# A nanobody against a Ly6/PLAUR domain protein from Geotrypetes seraphini

The site posed a problem of mixed chemistry. Its strands and loops carried methionines, leucines and phenylalanines close to lysines, arginines and glutamates, so a binder had to cover greasy surface without burying unpaired charges. The target was the phospholipase A2 inhibitor and Ly6/PLAUR domain-containing protein-like isoform X1 of Geotrypetes seraphini, possibly just one domain of it. All structures and binding effects described here were computed, not measured.

Target sequence: MDAFFISVWILAAVINTGTSLTCTMCMSLNGANCVSTENETCKSTVTTCETVMLEFKIKENVTTALVRSCTRFPFDCKVPYRSFSGETFSFMFQVKCCDSDNCNTDVLSFPPRNSTKNGVQCPVCPVAVDATQCHSNGRNMECTGEETQCLFFAGKMLHPAGKFLQLAFRGCVHSDTCKEKIPPYPESRLEEGSTFQCSPGTT

Starting nanobody: EVQLVESGGGLVQAGGSLRLSCAASGSIFRLNVMGWYRQAPGKQRVVVASILSNGDTDYSNSVKGRFTISRDNAKNTVYLQMNSLKPEDTAVYYCWLQDGLWGNYWGQGTQVTVSS

Predicted starting complex, target first:
């Protein structure tokens, strides 16, 4: 009997009977600092830890939030940056994943925004309380950087400040947001009347 | 691992009352949302009521004034007091938890049937 096969078998057995992943667990809704941190043991099917940082800007008001946890949403970890922008708002979030115990402690920062116009135009509306009040009337914005598609989103969202908001948005969106069907906020309740519509925009 | 355990569904005559409860277990952020959705046959699942960890509540128009949502943060348990029940309230009621920015969890559902 080959000692190599015995070693592989023992390693596999240890993995099967062994440890669930543990991750750092914390949330901050007022910046990139967690005031207190804990560890959590992940569900046996969860193999990664995540850090999610988001920035939501409306006019001059900026909210930054950070969450560290066992993976709660299966983001594509190869896409480190997502965004959605309108005339009076921008939303950005960054995800970093890792796969060892309590590995999710990195300090995140957003890359510099590319403000170069990219030739795409998208309909816009004032931020509104539902889809019926979000009409463009022919108004467009010029998209920048990697925001190469248009998004019309309407739904109920948990704002990082801990409040429900029923809002509707039109603007320029990062193409990977459309591929993943990720709402610009945490999984919005896709109730009857909710809207998530991507389009290529006009050039 | 987060689990949601529901109770309190059943059959009741129109005008009657039921009380649903749902206990959440596992590692849960202090800021979270609990609530109830319902799904009538052939329809989409829709929100009934929700309550934030700070006690703020939200109700669908169809149940406002008849249903009351409440929670016990020490037990991570949400309650739905359903009064003045109507046949159109007949549905499977699902407990719901949003924990973290993108963490969504659902109960298995409990049947509520309101006979005329």
């Amino acid at each position: 009997m080959d000692a190599f096969f015995i070693s592989v078998w023992i390693l596999a057995a240890v993995i099967n009977t062994g440890t669930s992943l543990t991750c750092t667990m914390c949330m901050s809704l007022n910046g990139a600092n967690c005031v207190s941190t804990e560890n959590e043991t992940c569900k046996s099917t969860v193999t990664t830890c995540e850090t999610v940082m988001l920035e939501f800007k409306i006019k001059e008001n900026v909210t930054t939030a950070l969450v560290r946890s066992c993976t709660r949403f299966p983001f594509d970890c190869k896409v480190p940056y997502r965004s959605f922008s309108g005339e009076t708002f921008s939303f950005m979030f960054q995800v970093k994943c890792c796969d060892s115990d309590n590995c999710n402690t990195d300090v995140l920062s957003f890359p510099p925004r590319n403000s170069t116009k990219n030739g795409v135009q998208c309909p816009v509306c004032p931020v509104a309380v539902d889809a019926t009040q979000c009409h463009s009337n022919g108004r467009n914005m010029e998209c920048t950087g990697e925001e190469t598609q248009c998004l019309f989103f309407a739904g109920k969202m948990l704002h990082p400040a801990g409040k429900f908001l029923q809002l509707a948005f039109r603007g320029c969106v990062h193409s990977d947001t459309c591929k993943e069907k990720i709402p610009p906020y945490p999984e919005s309740r896709l109730e009857e009347g909710s809207t998530f519509q991507c389009s290529p925009g006009t050039t | 691992e987060v689990q949601l355990v529901e109770s309190g569904g059943g059959l009741v005559q129109a005008g009657g009352s039921l009380r649903l409860s749902c206990a959440a277990s596992g590692s849960i952020f202090r800021l979270n949302v609990m609530g109830w959705y319902r799904q009538a046959p052939g329809k989409q699942r829709v929100v009934v009521a929700s309550i934030l960890s700070n006690g703020d509540t939200d109700y669908s128009n169809s149940v406002k004034g008849r249903f009351t949502i409440s929670r016990d943060n020490a037990k991570n348990t949400v309650y739905l007091q359903m009064n003045s029940l109507k046949p159109e309230d007949t549905a499977v009621y699902y407990c719901w938890l949003q924990d973290g920015l993108w963490g969504n969890y659902w109960g298995q559902g409990t049947q509520v049937t309101v006979s005329s």

Numbering runs sequentially along each chain, not by an antibody scheme. All mutations were in the nanobody, and each variant was built on and compared with the baseline, the best design up to that point.

## Across the three CDRs

The first variant combined Asp58→Gly in CDR2 with Gly100→Asp and Gly103→Arg in CDR3. Asp58 had formed a salt bridge with target Lys156, while the glycines grazed target Met27 and Arg72, respectively. Versus the baseline, this was predicted to be a far weaker binder. No reliable pose emerged. Losing the ion pair or forcing charged side chains into glycine positions could each have been responsible.

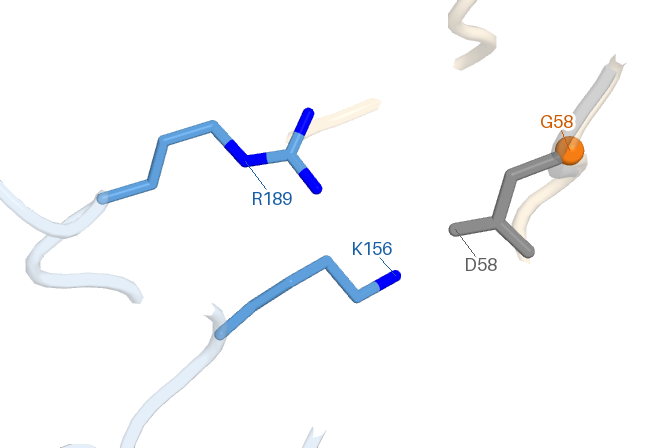
Asp58→Gly laid onto the earlier design's pose near target Lys156 and Arg189, with the old side chain gray, the new one orange and target residues blue. In every panel, a dashed line is a polar contact in that particular model; the text follows the consensus of the predictions, so the two can differ.

Next came Ser27→Gln in CDR1 and Leu101→Phe in CDR3. Ser27 had rested against target Met25 and Glu40, its backbone hydrogen-bonded to target Arg72, and Leu101 had touched target Leu54 and Val67. Swapped into the baseline, the pair boosted predicted binding and was carried forward. Gln27 hydrogen-bonded to the backbone of target Asn39 and Thr41. Phe101 kept the leucine's partners and added target Met27, Leu29, Ala65, Leu158 and Pro160. The ring probably filled an apolar pocket more completely, though the glutamine may have shared the credit.

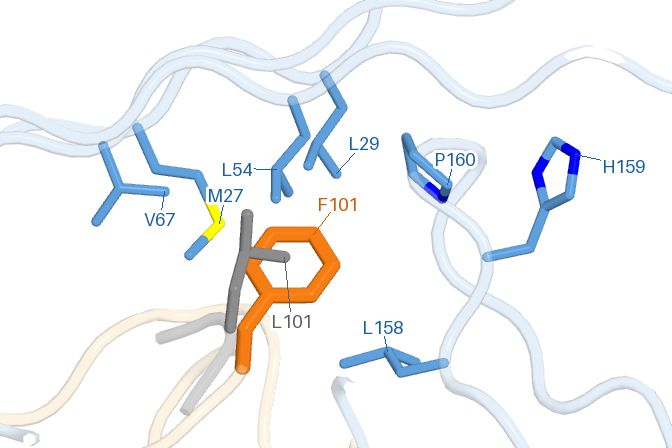
Leu101→Phe among target Met27, Leu29, Leu54, Val67, Leu158 and Pro160.

Ser50→Leu and Asn54→Asp in CDR2 came with Gln98→Arg in CDR3. Ser50 had brushed target Arg189, Asn54 had no consistent partner, and Gln98 lay against target Pro186. Introduced together, they were a predicted improvement and gave the new baseline. Arg98 lay against target Tyr185, while Leu50 and Asp54 made only glancing contact with target Phe164 and Gly162, respectively. Arginine pairs well with aromatic rings, which may have helped, but no mutation was isolated.

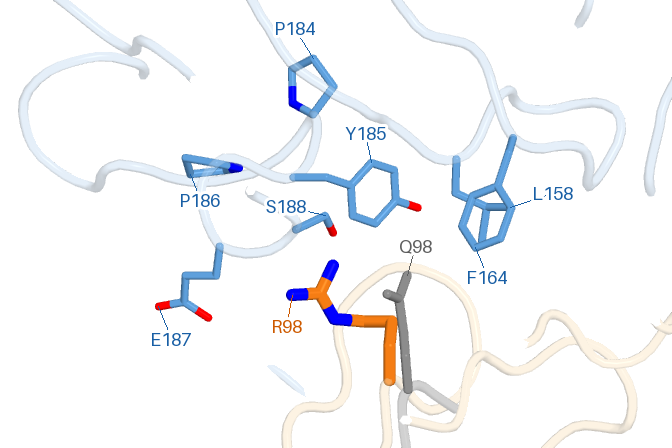
Gln98→Arg near target Pro184, Tyr185, Pro186 and Glu187.

## The target's aromatic residues and Lys156

Val33→Ile in CDR1 accompanied Trp102→Phe and Tyr105→Phe in CDR3. Val33 had touched target Phe164, Trp102 sat against target Val52, Leu54 and Phe75, and Tyr105 had no lasting contact. Predicted affinity was about maintained, and the baseline stayed. Ile33 kept the valine's partner, Phe102 exchanged target Leu54 for Ile182, and Phe105 met target Arg72. These conservative swaps may each have mattered little, or their effects may have cancelled.

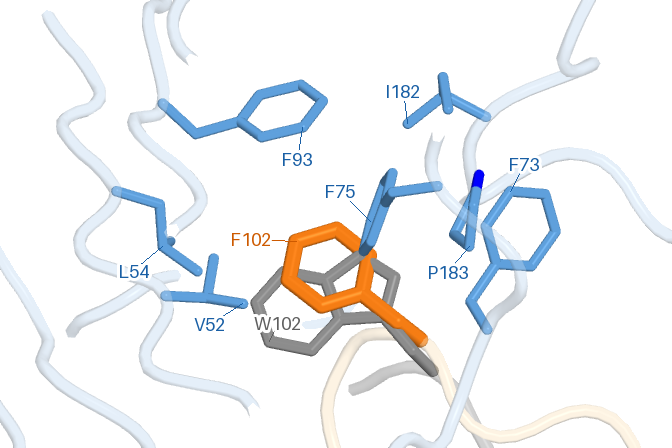
Trp102→Phe among target Val52, Leu54, Phe73, Phe75 and Ile182.

Leu52→Tyr in CDR2 was paired with Arg98→Met. Leu52 had leaned on target Lys163 and Phe164, and Arg98 on target Tyr185. The short version was likely worse binding. Tyr52 shifted from target Lys163 to Lys156, and the binder's Asp58 lost its close packing with that lysine. Met98 still touched target Tyr185. The tyrosine may have crowded the salt bridge, or the arginine's polar head may have been missed.

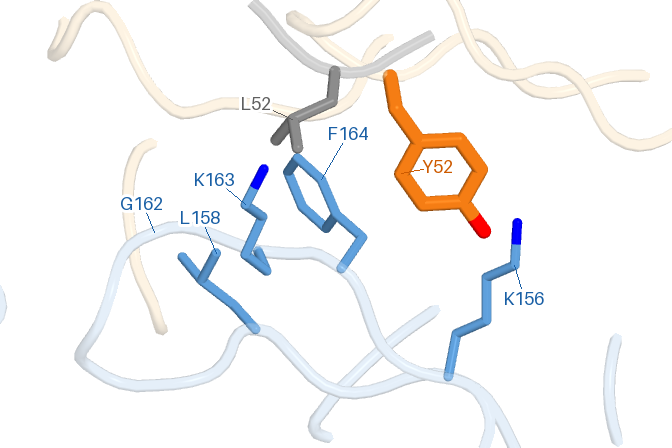
Leu52→Tyr beside target Lys156, Lys163 and Phe164.

Another variant joined Tyr59→His, at a CDR2 position without a regular partner, to Arg98→Asn, at the contact with target Tyr185. With these in place, the target was predicted to be engaged less well than by the baseline. His59 stayed off the interface, Asn98 only grazed target Pro184, and the binder's Leu31, Asp58 and Asp99 each lost some packing. Asparagine was probably too short to stand in for arginine.

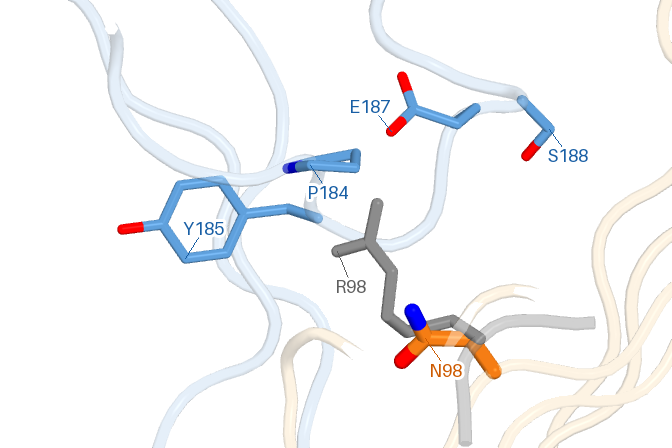
Arg98→Asn near target Pro184, Tyr185, Glu187 and Ser188.

Asp58→Asn and Asn104→Ser altered two polar contacts, the salt bridge to target Lys156 and a CDR3 hydrogen bond to target Glu187. Against the baseline, this variant was probably much the weaker binder. It could not be placed with confidence. Asparagine keeps aspartate's shape without its charge, which suggested that the charge mattered, although the shorter side chain at 104 could also have contributed.

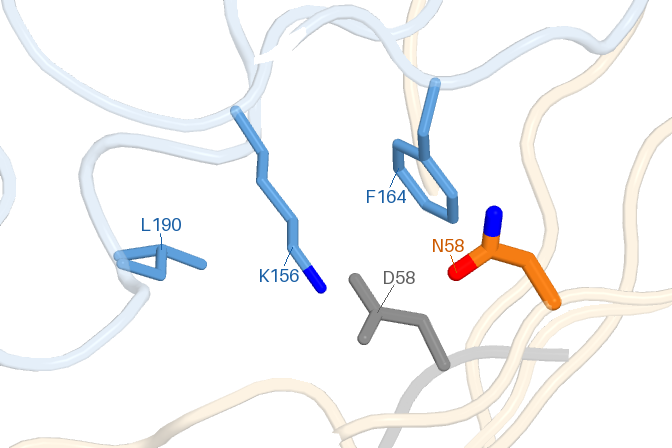
Asp58→Asn with target Lys156, Phe164 and Leu190.

## The patch around target Met27 and Val67

Phe29→Val in CDR1 was combined with Phe101→Met. Phe29 had covered target Met25, Cys26, Met27, Val67, Ser69 and Arg72, and Phe101 occupied the adjoining pocket. The changes severely impaired predicted binding, leaving no dependable pose. Both replacements were hydrophobic, so grease alone seemed insufficient without the broad, rigid rings.

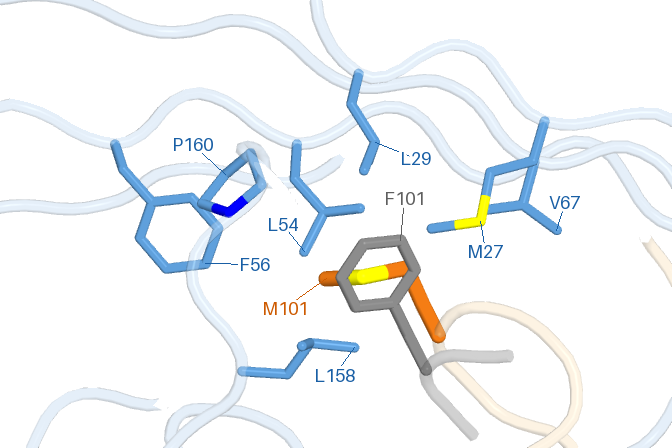
Phe101→Met among target Met27, Leu29, Leu54, Val67, Leu158 and Pro160.

Phe29→Tyr and Phe101→Tyr added a hydroxyl to each of the same rings, which both touched target Met27 and Val67. This was a major predicted setback, again without a trustworthy pose. A buried hydroxyl needs room and a hydrogen-bond partner, and at least one of these sites may have failed to provide them.

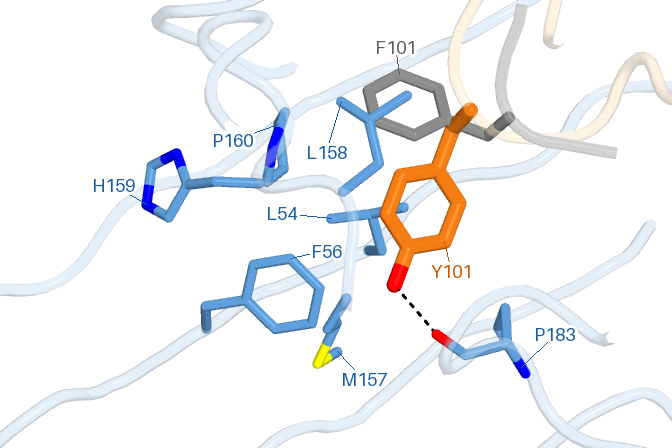
Phe101→Tyr near target Leu54, Phe56, Leu158, His159 and Pro160.

## The CDR1 and CDR2 contacts

Asp54→Ala, Asp58→Tyr and Asn104→Thr replaced residues that had, respectively, skimmed target Gly162, paired with target Lys156 and hydrogen-bonded to target Glu187. Predicted affinity worsened sharply, and the complex had no well-defined arrangement. The loss of negative charge facing the target's lysines was a plausible cause, though inseparable from the change at 104.

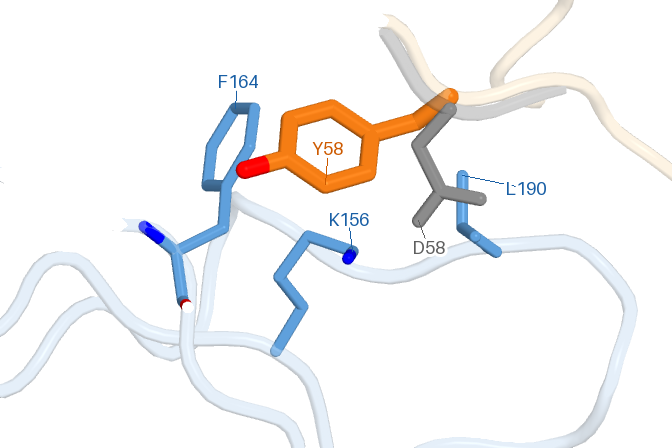
Asp58→Tyr laid onto the earlier design's pose, with target Lys156, Phe164 and Leu190.

Gln27→Lys and Val33→Trp both lay in CDR1. Gln27 had touched target Glu40 and bonded to the backbone of target Asn39, while Val33 met target Phe164. In short, binding was likely far worse. Yet Lys27 kept that hydrogen bond and gained a salt bridge with target Glu38, and Trp33 still met target Phe164. The binder's Asp99 lost packing with target Arg72, but the contacts did not explain so large a drop.

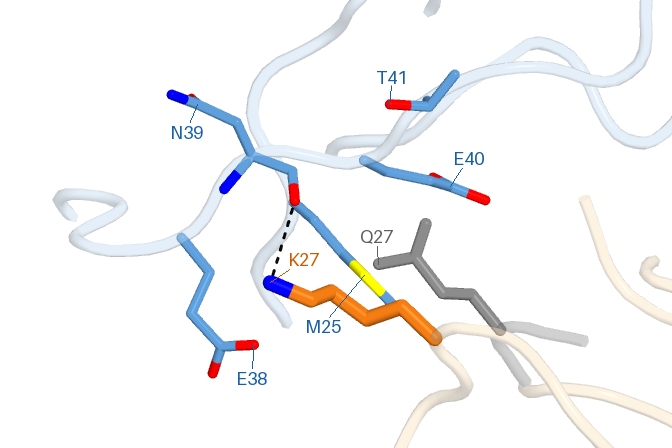
Gln27→Lys beside target Met25, Glu38, Asn39, Glu40 and Thr41.

Phe29→Val, at the ring spanning target Met25 to Arg72, was then tried with Tyr59→His, away from the contact surface. The modelled target was engaged far less well than by the baseline. Val29 reached only target Met25 and Met27, giving up Cys26, Val67, Ser69 and Arg72. Since His59 again had no steady partner, the missing ring was the likelier cause.

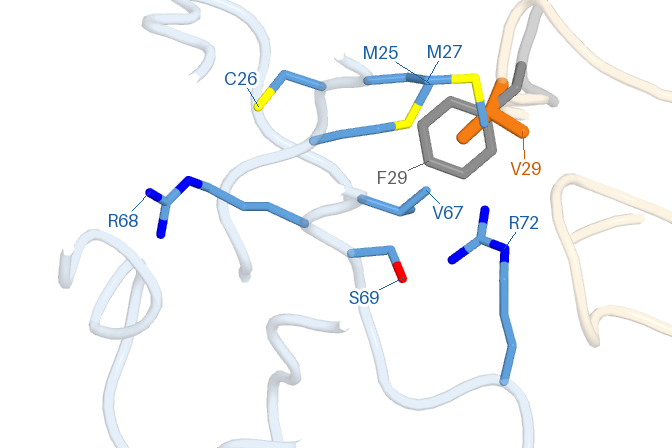
Phe29→Val with target Met25, Cys26, Met27, Val67, Ser69 and Arg72.

Leu52→Phe, Asp54→Tyr and Asp58→Pro rewrote the part of CDR2 that had faced target Lys156 and the stretch from Gly162 to Phe164. The variant was expected to bind far more weakly than the baseline, and no credible pose was found. Added bulk, lost charge and a proline's backbone constraint were all possible reasons.

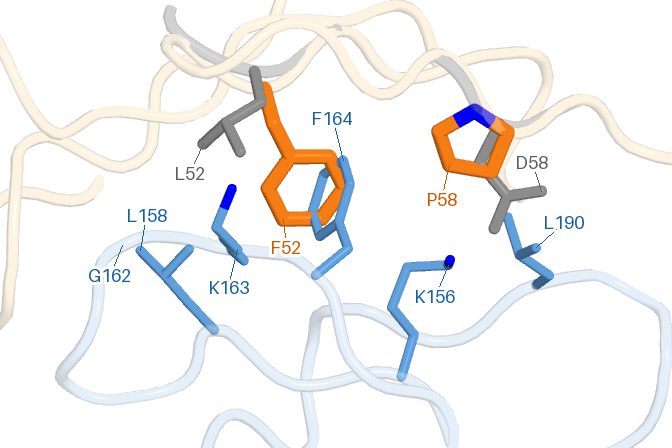
Leu52→Phe and Asp58→Pro laid onto the earlier design's pose, near target Lys156, Gly162, Lys163 and Phe164.

## The target's apolar face

Leu31→Trp in CDR1 came with Tyr59→Asp. Leu31 had contacted target Met27, Leu29, Leu158 and Gly162, whereas Tyr59 had no fixed partner. The changes did not appreciably alter predicted binding, so the baseline stood. Trp31 retained those neighbors and hydrogen-bonded to the backbone of target Gly162, while Asp59 remained unengaged. Position 31 apparently had room for a large ring, with no net gain in this pairing.

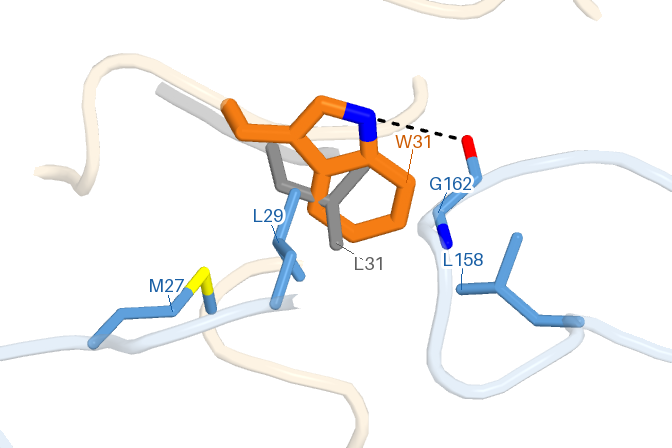
Leu31→Trp among target Met27, Leu29, Leu158 and Gly162.

Gln27→Ser and Phe101→Leu restored two starting residues, alongside Asp54→Ser. Gln27 had bonded to target Asn39, Phe101 filled the apolar pocket, and Asp54 lightly touched target Gly162. The set was a large predicted setback. Ser27 recovered its backbone bond to target Arg72 and Ser54 still grazed target Gly162, but Leu101 held only target Val67. An underfilled pocket was the most visible explanation, though not the only possible one.

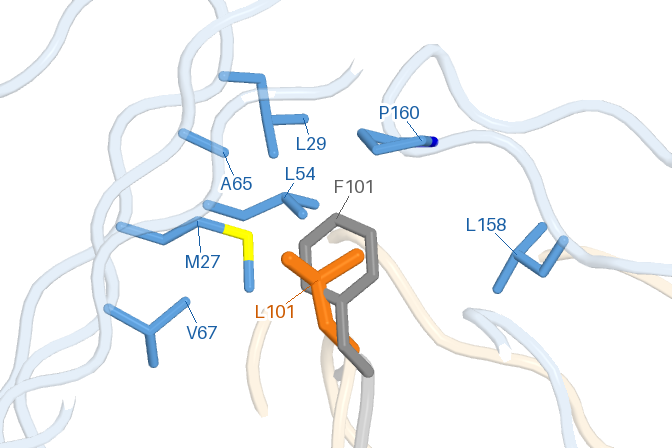
Phe101→Leu among target Met27, Leu29, Leu54, Ala65, Val67, Leu158 and Pro160.

Val33→Ile and Trp102→Phe were tried with Tyr105 unchanged. Val33 had touched target Phe164, and Trp102 target Val52, Leu54 and Phe75. Predicted affinity improved, and both were kept. Ile33 now reached target Tyr185 as well, and Phe102 nestled among target Val52, Phe73, Phe75 and Ile182. Either could have improved the fit. The earlier, neutral variant differed only by Tyr105→Phe, which had therefore probably offset the gain.

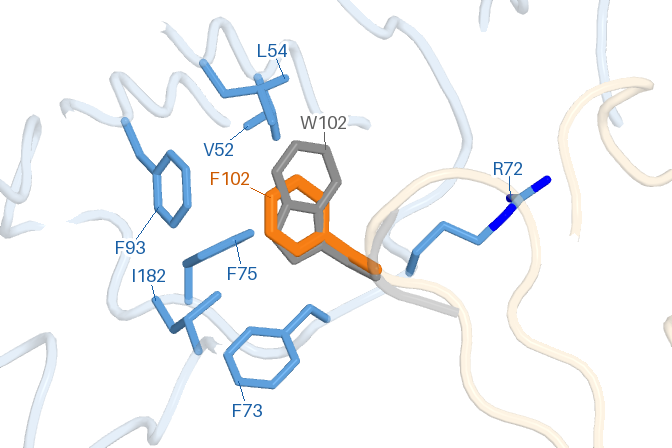
Trp102→Phe with target Val52, Leu54, Phe73, Phe75, Phe93 and Ile182.

## What this target wants from a binder

That variant was the best overall, with a confidently modelled interface and far better predicted binding than the start. It carried Ser27→Gln, Val33→Ile, Ser50→Leu, Asn54→Asp, Gln98→Arg, Leu101→Phe and Trp102→Phe.

Final nanobody: EVQLVESGGGLVQAGGSLRLSCAASGQIFRLNIMGWYRQAPGKQRVVVALILSDGDTDYSNSVKGRFTISRDNAKNTVYLQMNSLKPEDTAVYYCWLRDGFFGNYWGQGTQVTVSS

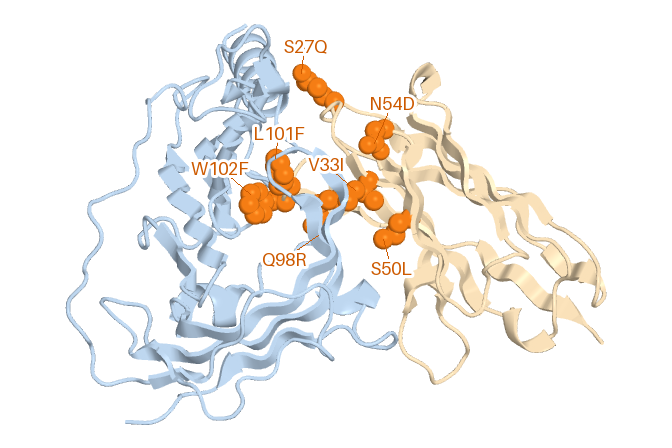
The final complex, with the target pale blue, the binder pale orange and side chains that differ from the start as orange spheres.

The predictions favored an aromatic core, with the binder's Phe29 and Phe101 around target Met27 and Val67, and its Phe102 against target Phe73 and Phe75. Moderate aliphatic side chains at binder positions 31, 33 and 52 covered the surface around target Leu158 and Phe164.

At the edges, they favored acids facing the target's basic residues. In the final model, binder Asp58 paired with target Lys156 and Arg189, Asp54 with target Lys163, and Asp99 with target Arg72. The binder's long polar Gln27 and Arg98 reached the target backbone at Asn39 and Pro184, respectively.

The predictions argued against shrinking or hydroxylating the rings at binder positions 29 and 101, removing the charge at 58, placing aromatics at 52 or tryptophan at 33, and replacing Arg98, Asn104 or Tyr105. Because mutations always came in groups, most of these preferences remained inferences about individual positions.